The target is a TonB C-terminal domain-containing protein from a Flavobacteriales bacterium. Its binding site is a face of β-strands bordered by helix and loop residues, and the binder is a 63-residue miniprotein that meets it with two helices.

Target sequence: MDLRKMKYALLLLLASISSFSFAQKKELIQDKEAILARAAEVFDASLRPGSEVYEAVIAENLIGRYVLQVSFRDKGDISSVFVVDATDHDIRSQNRFKDLVHQCRMPFKMPKGRQYRSEHTFDLNSISR

Starting binder: MTKEEKYEAVYEEFKERVKIQVKGLKAETAGFSEEEQAEDLARYYKDAYANYYDMLLEVAQED

Here is the predicted structure of the unmutated complex.
């Protein structure tokens, strides 16, 4: 086997991996109002086709209209989810949907040593199925 | 509003929201086994107190 052919094949493989792996850097957002607005956009997008949350809601026939308070850690993961209100739902949907939201991660970072919390309405009964 | 007043407001908000949701949860699970109802209630309280802790941290971290 020709060492030059193997070297070129390895370089092509590394270049492909590098291009594929590039987009892992998270933006830091420092302004509280910008953080909460951006979180709301992420949650709105989570109920559109193609998101993991949306696909789970559809596949599992989850129902309900929920007002959730969601608290964020500095790296964008969620520390707690609190149900403020739940209507037109069942308890299995509520429990499962809370878990789906708790597993969400914000695609941005927040200042260390600060706790941010959003309140967001998720209407599973009005999404396009 | 002082921090002490904010802590009191957070406590009162939490207490009222938990009271309403626990009442609803008990009604919605009335047909469940006692064990299932207790499990759902315990899960709710675990999540509620985790959020209450986060509410207190939010107040403590304000300038």
């Amino acid at each position: 086997m020709d060492l030059r052919k193997m070297k070129y094949a390895l370089l092509l493989l590394l270049a492909s991996i590098s291009s594929f792996s590039f987009a892992q850097k998270k933006e830091l957002i420092q302004d509280k109002e910008a953080i909460l607005a951006r979180a709301a956009e992420v949650f709105d997008a989570s109920l559109r086709p193609g998101s993991e949350v949306y696909e789970a809601v559809i596949a599992e026939n989850l129902i309900g209209r929920y007002v959730l308070q969601v608290s964020f850690r500095d790296k964008g993961d969620i520390s707690s989810v609190f149900v403020v209100d739940a209507t037109d739902h069942d308890i299995r949907s509520q429990n499962r949907f809370k878990d789906l939201v708790h597993q969400c991660r914000m695609p941005f970072k927040m200042p260390k040593g600060r706790q941010y919390r959003s309140e967001h309405t998720f209407d599973l009964n009005s999404i396009s199925r | 509003m002082t921090k002490e007043e904010k802590y009191e407001a957070v406590y009162e908000e939490f207490k009222e929201r938990v009271k309403i949701q626990v009442k609803g949860l008990k009604a919605e699970t009335a047909g469940f086994s006692e064990e299932e109802q207790a499990e759902d209630l315990a899960r709710y309280y675990k999540d509620a107190y985790a959020n209450y802790y986060d509410m207190l941290l939010e107040v403590a971290q304000e300038d």

At the outset, binder residues from both helices gather around target Phe82. The second helix also reaches the target's Ser71, Ser79 and Ser80 and its positively charged Lys98 and Arg117. All structures and binding outcomes here are computed predictions, with no measurements behind them. Each variant is made from, and compared with, the best design so far, called the working design.

## Variant 1: position 54

Glutamine in place of Asp54 leaves predicted binding about the same. The aspartate hydrogen-bonds to target Ser71, Ser79, Ser80 and Gln115, whereas glutamine only rests against Ser71, so those bonds appear dispensable. The working design keeps Asp54.

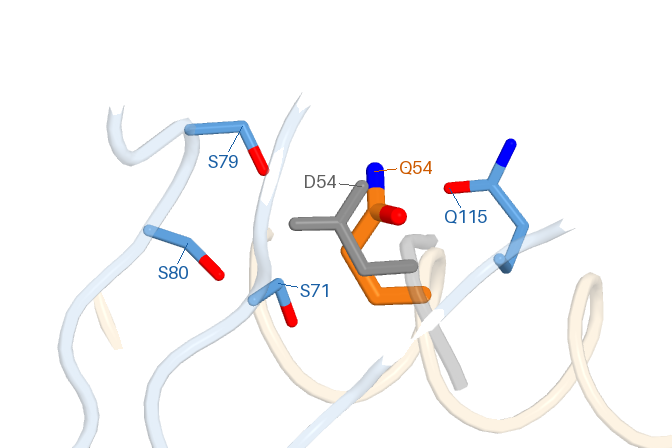
Glutamine (orange) in place of binder Asp54 (gray), with target Ser71, Ser79, Ser80 and Gln115 (blue). Only one of the repeated predictions is pictured each time, with dashes for its possible hydrogen bonds; only those that persist from model to model count as bonds in the text.

## Variant 2: position 51

With glutamine in place of Asn51, predicted binding is stronger. The longer amide still touches target Phe82 and bonds to Ser71 and Ser80, and it adds a hydrogen bond to the Gln69 backbone, which may help. Gln51 is carried forward.

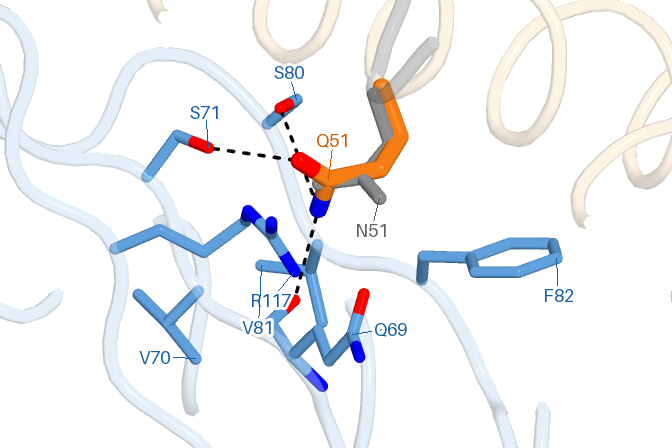
Glutamine in place of binder Asn51, with target Gln69, Ser71, Ser80 and Phe82.

## Variant 3: position 43

Threonine in place of Arg43 is predicted to be very harmful. Arginine lies against target Asn95, bonds to its backbone and forms a salt bridge with Asp99, despite the like charge of nearby Lys98. Threonine is probably too short to substitute, though the variant cannot be placed reliably on the target.

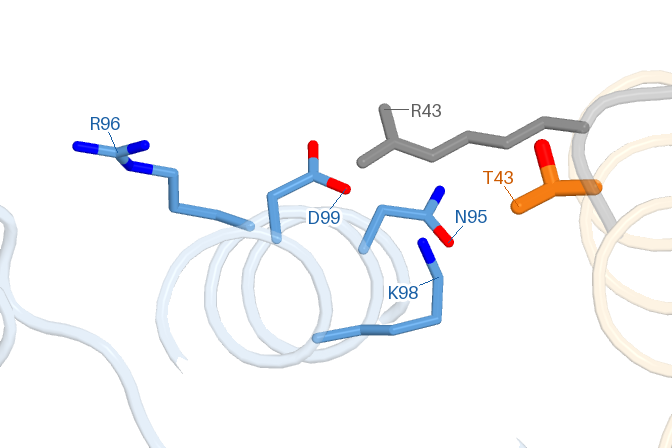
Threonine in place of binder Arg43, with target Asn95, Lys98 and Asp99.

## Variant 4: position 47

Asparagine in place of Asp47 makes predicted binding much weaker. The aspartate forms a salt bridge with target Lys98, and the variant yields no trustworthy complex. Because asparagine is similar in size but neutral, the lost charge is the likely cause.

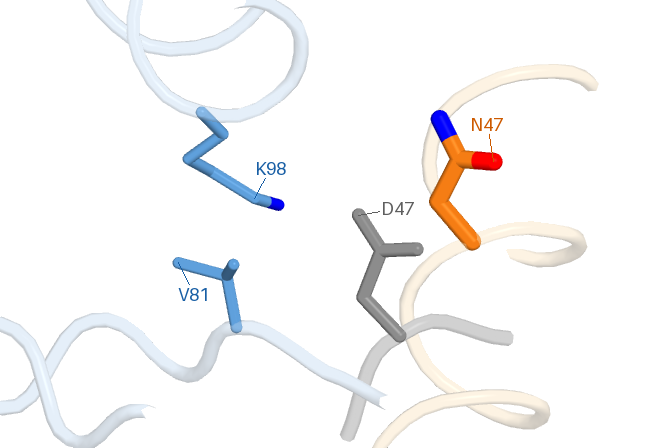
Asparagine in place of binder Asp47, with target Val81 and Lys98.

## Variant 5: position 32

Histidine in place of Phe32, in the loop between the binder's helices, is predicted to be helpful. Phenylalanine leans on target Ile91. Histidine makes no lasting contact, but binder Asp40 now meets Ile91, perhaps reflecting a small repositioning. His32 joins the working design.

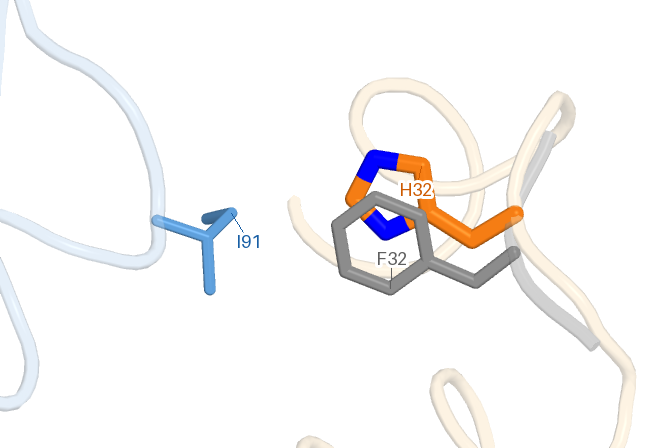
Histidine in place of binder Phe32, with target Ile91.

## Variant 6: position 58

Predicted binding is far weaker with asparagine in place of Glu58. Glutamate touches target Gln115 and pairs with the charge of Arg117. Asparagine gives up both length and charge, and either loss could explain why no dependable bound arrangement emerges.

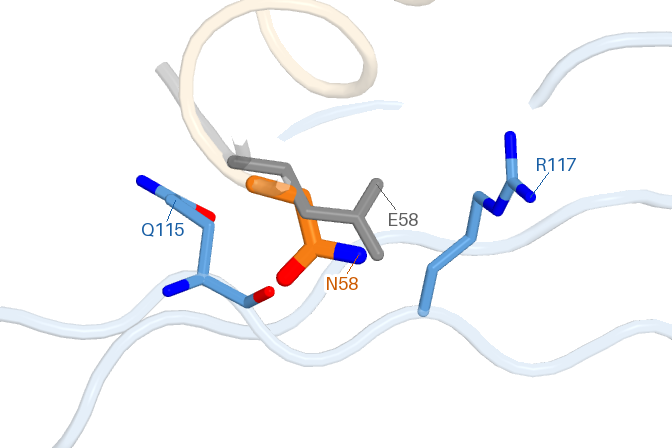
Asparagine in place of binder Glu58, with target Gln115 and Arg117.

## Variant 7: position 47

Proline in place of Asp47 is predicted to do severe harm, and the binder's placement becomes uncertain. Proline cannot form the salt bridge to target Lys98. Lacking a backbone amide hydrogen, it may also distort the second helix.

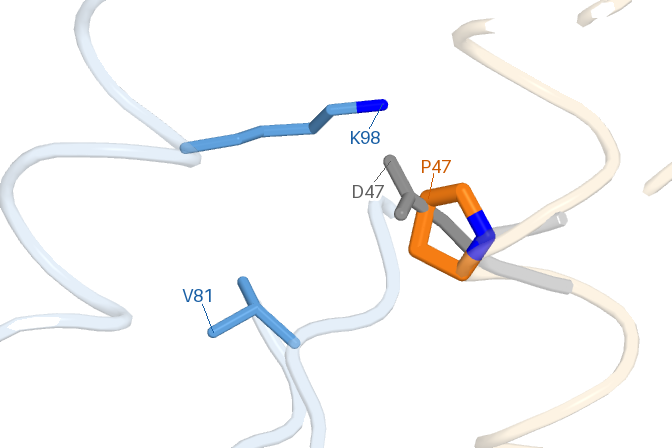
Proline in place of binder Asp47, with target Val81 and Lys98.

## Variant 8: position 58

Aspartate in place of Glu58 greatly weakens predicted binding, leaving no reliable complex to inspect. The charge survives on a side chain one carbon shorter, which suggests that reaching target Arg117 and Gln115 takes glutamate's length.

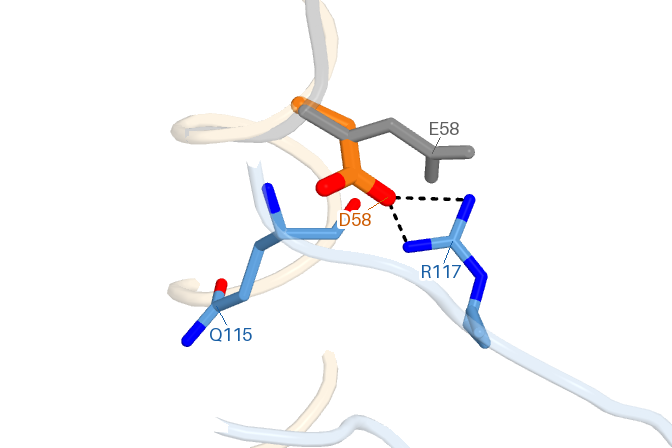
Aspartate in place of binder Glu58, with target Gln115 and Arg117.

## Variant 9: position 47

With isoleucine in place of Asp47, predicted binding is much weaker and the bound geometry doubtful. An amide, a proline and a branched hydrocarbon all fare poorly here, pointing to what they all lack: a negative charge for target Lys98.

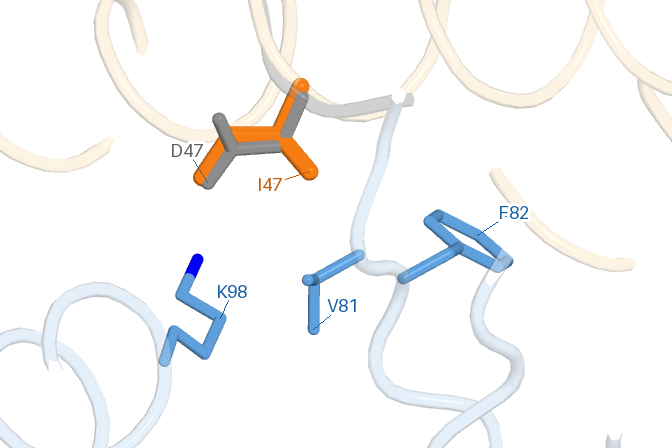
Isoleucine in place of binder Asp47, overlaid on the earlier design's pose, with target Val81, Phe82 and Lys98.

## Variant 10: position 51

Asparagine in place of Gln51 restores the starting residue, and predicted binding is stronger. Both amides bond to target Ser71 and Ser80 and touch Phe82. Elsewhere, binder Phe14 gains contact with target Phe82 and binder Gln21 with target Asp85, although binder Glu13 nears the like-charged target Glu119.

The opposite swap was favored before His32 arrived, so context may matter, but the contacts do not settle why. Asn51 is carried forward.

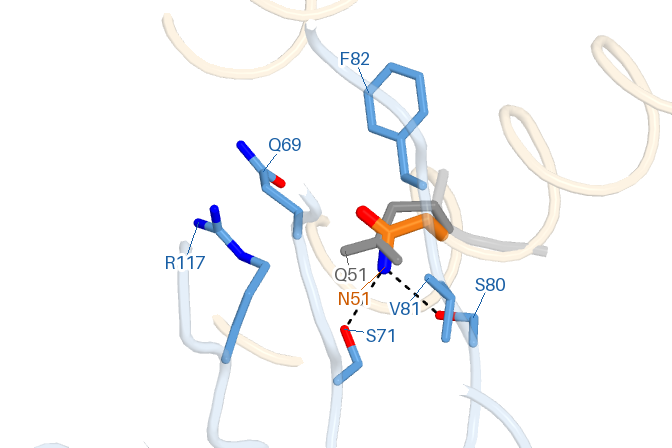
Asparagine in place of binder Gln51, with target Ser71, Ser80 and Phe82.

## Variant 11: position 54

Phenylalanine in place of Asp54 is predicted to be highly harmful. The ring presses against target Ser71, Ser79, Ser80 and Gln115 without aspartate's hydrogen bonds, while binder Phe14 and Val18 lose target Phe82. Since glutamine shed those bonds harmlessly, nonpolar bulk in a polar patch is the likelier problem.

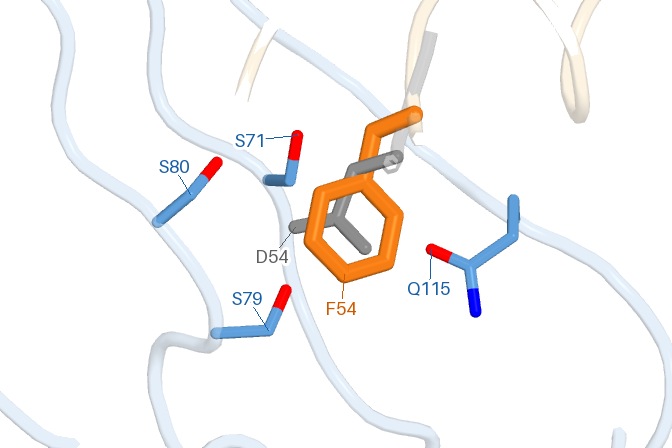
Phenylalanine in place of binder Asp54, with target Ser71, Ser79, Ser80 and Gln115.

## Variant 12: positions 25 and 51

Tyrosine in place of Leu25, together with lysine in place of Asn51, gives far weaker predicted binding. Leucine contacts target Ile91 and asparagine bonds to target Ser71 and Ser80, but the new side chains cannot be located with confidence. Added bulk or added charge could be responsible, and neither replacement can be blamed alone.

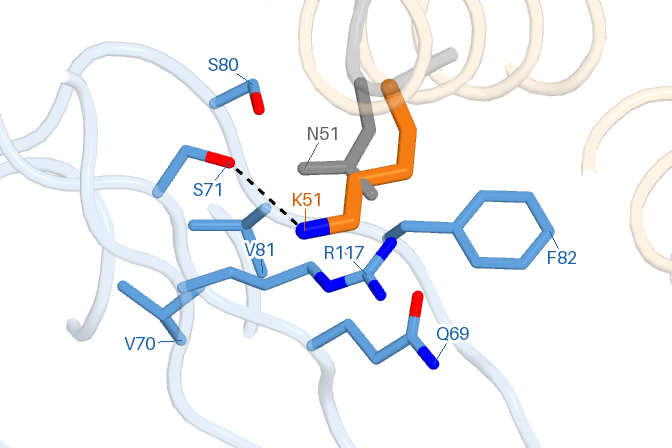
Lysine in place of binder Asn51, with target Ser71, Ser80, Phe82 and Arg117.

## Variant 13: position 17

Histidine in place of Arg17, on the first helix, sharply weakens predicted binding. It keeps contact with target Val84 and adds Phe82, but loses the salt bridge to Glu119. Binder Phe14, Gln21 and Tyr44 also lose contacts, and new hydrogen bonds from Asn51 and Asp54 apparently do not compensate.

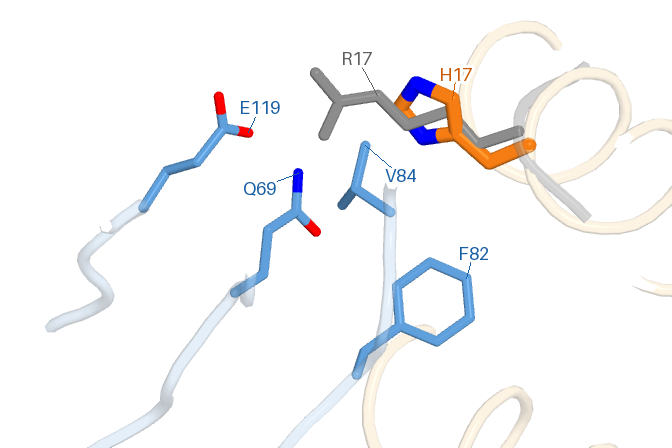
Histidine in place of binder Arg17, with target Phe82, Val84 and Glu119.

## Variant 14: position 40

Glutamine in place of Asp40 strengthens predicted binding. Both residues touch target Ile91 and hydrogen-bond to Asn95, while binder Asn51 gains a bond to target Gln69. A neutral amide may sit more comfortably beside the nonpolar isoleucine. The working design takes Gln40.

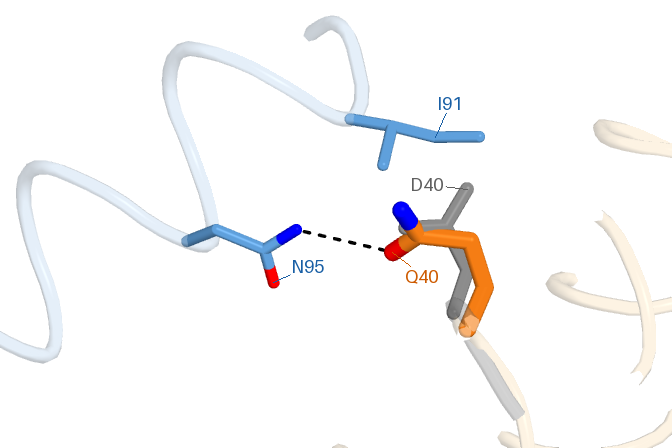
Glutamine in place of binder Asp40, with target Ile91 and Asn95.

## Variant 15: position 8

Arginine in place of Glu8 is predicted to be very harmful. Neither side chain steadily touches the target. Binder Gln21 and Tyr44 lose packing contacts, and binder Arg43 bonds to target Asn95 while approaching the like-charged Lys98. These indirect shifts do not clearly explain so large a loss.

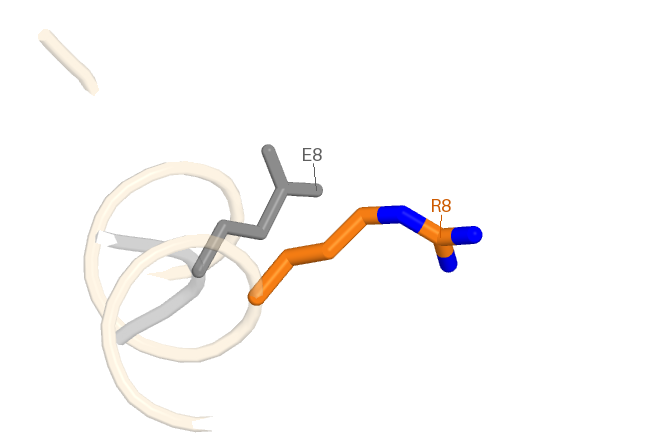
Arginine in place of binder Glu8, with no target residue near enough to draw.

## Variant 16: position 51

Histidine in place of Asn51 is predicted to be harmless, with no clear gain. It gives up bonds to target Ser71 and Ser80 but keeps the bond to Gln69, and its ring lies against Gln69 and Phe82, possibly an even trade. Asn51 stays.

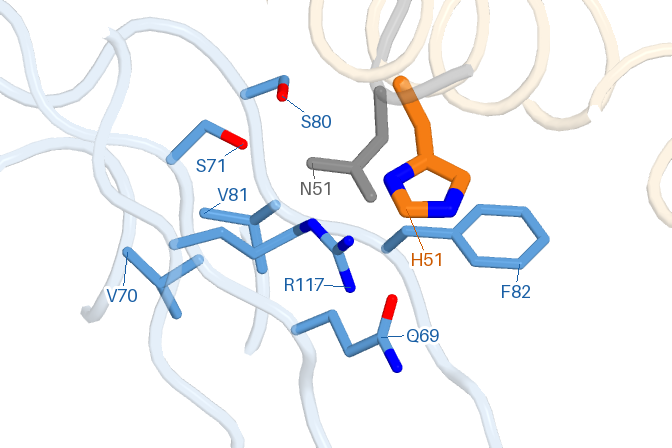
Histidine in place of binder Asn51, with target Gln69, Ser71, Ser80 and Phe82.

## Variant 17: positions 24 and 52

With alanine in place of Gly24 and histidine in place of Tyr52, predicted binding is stronger. Neither position holds a target contact before or after, but binder Gln21 gains a hydrogen bond to target Asp85, and binder Met55 reaches target Phe82. Alanine may steady the first helix, though the two effects cannot be separated. Both replacements are kept.

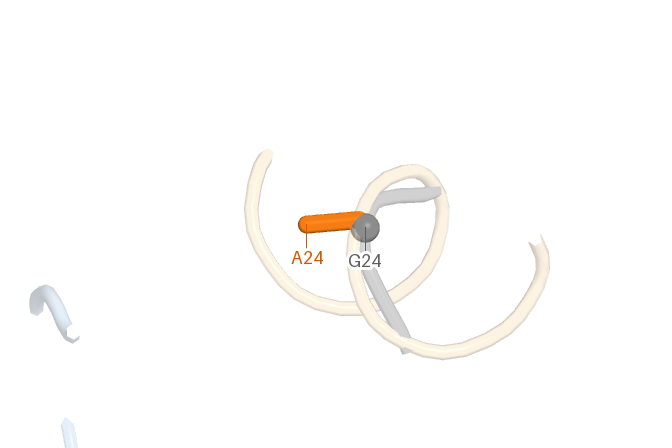
Alanine in place of binder Gly24, with no target residue near enough to draw.

## Variant 18: position 14

Valine in place of Phe14 makes predicted binding much weaker. Phenylalanine meets the ring of target Phe82, which valine is probably too small to reach. Binder Gln21 also loses target Asp85, and binder Tyr44 no longer nestles against target Val83. Phe14 stays.

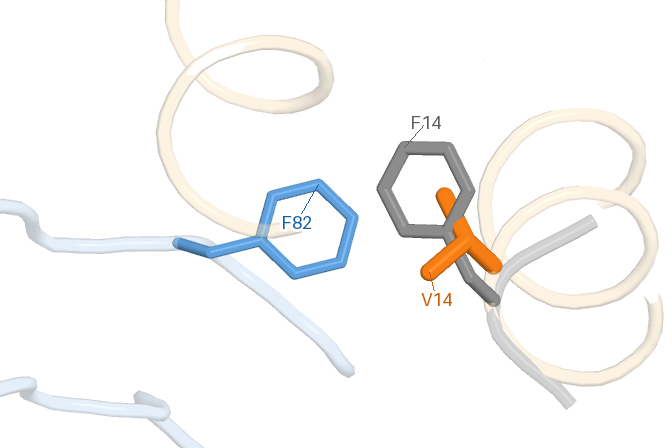
Valine in place of binder Phe14, with target Phe82.

## The resulting design

Variant 17 is the best overall, carrying Ala24, His32, Gln40 and His52. Its interface is modelled with confidence, and its predicted binding is far stronger than the starting binder's.

Final binder: MTKEEKYEAVYEEFKERVKIQVKALKAETAGHSEEEQAEQLARYYKDAYANHYDMLLEVAQED

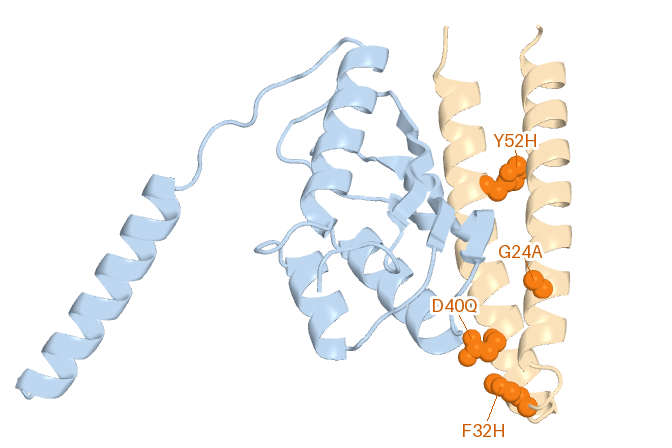
The final complex, with the target pale blue, the binder pale orange and side chains that differ from the start as orange spheres.

## What this target wants

The predictions favor nonpolar cover for target Phe82, supplied by an aromatic ring at binder position 14 alongside Val18, Ala48 and Met55. Around it, they favor complementary charges with enough reach: binder Arg17 for target Glu119, binder Asp47 for target Lys98, and binder Glu58 for target Arg117. Beside target Ile91 and Asn95, they prefer a neutral Gln40 and a long Arg43 on the binder.

Binder positions 51 and 54, facing the target's serines, accept more than one polar side chain. The changes to avoid, by these predictions, are shortening or neutralizing the salt-bridging residues, shrinking Phe14 and putting a nonpolar ring at position 54. Binder residues without direct contacts also deserve care: His32 and the pairing of Ala24 with His52 are favored, while arginine at position 8 is strongly disfavored.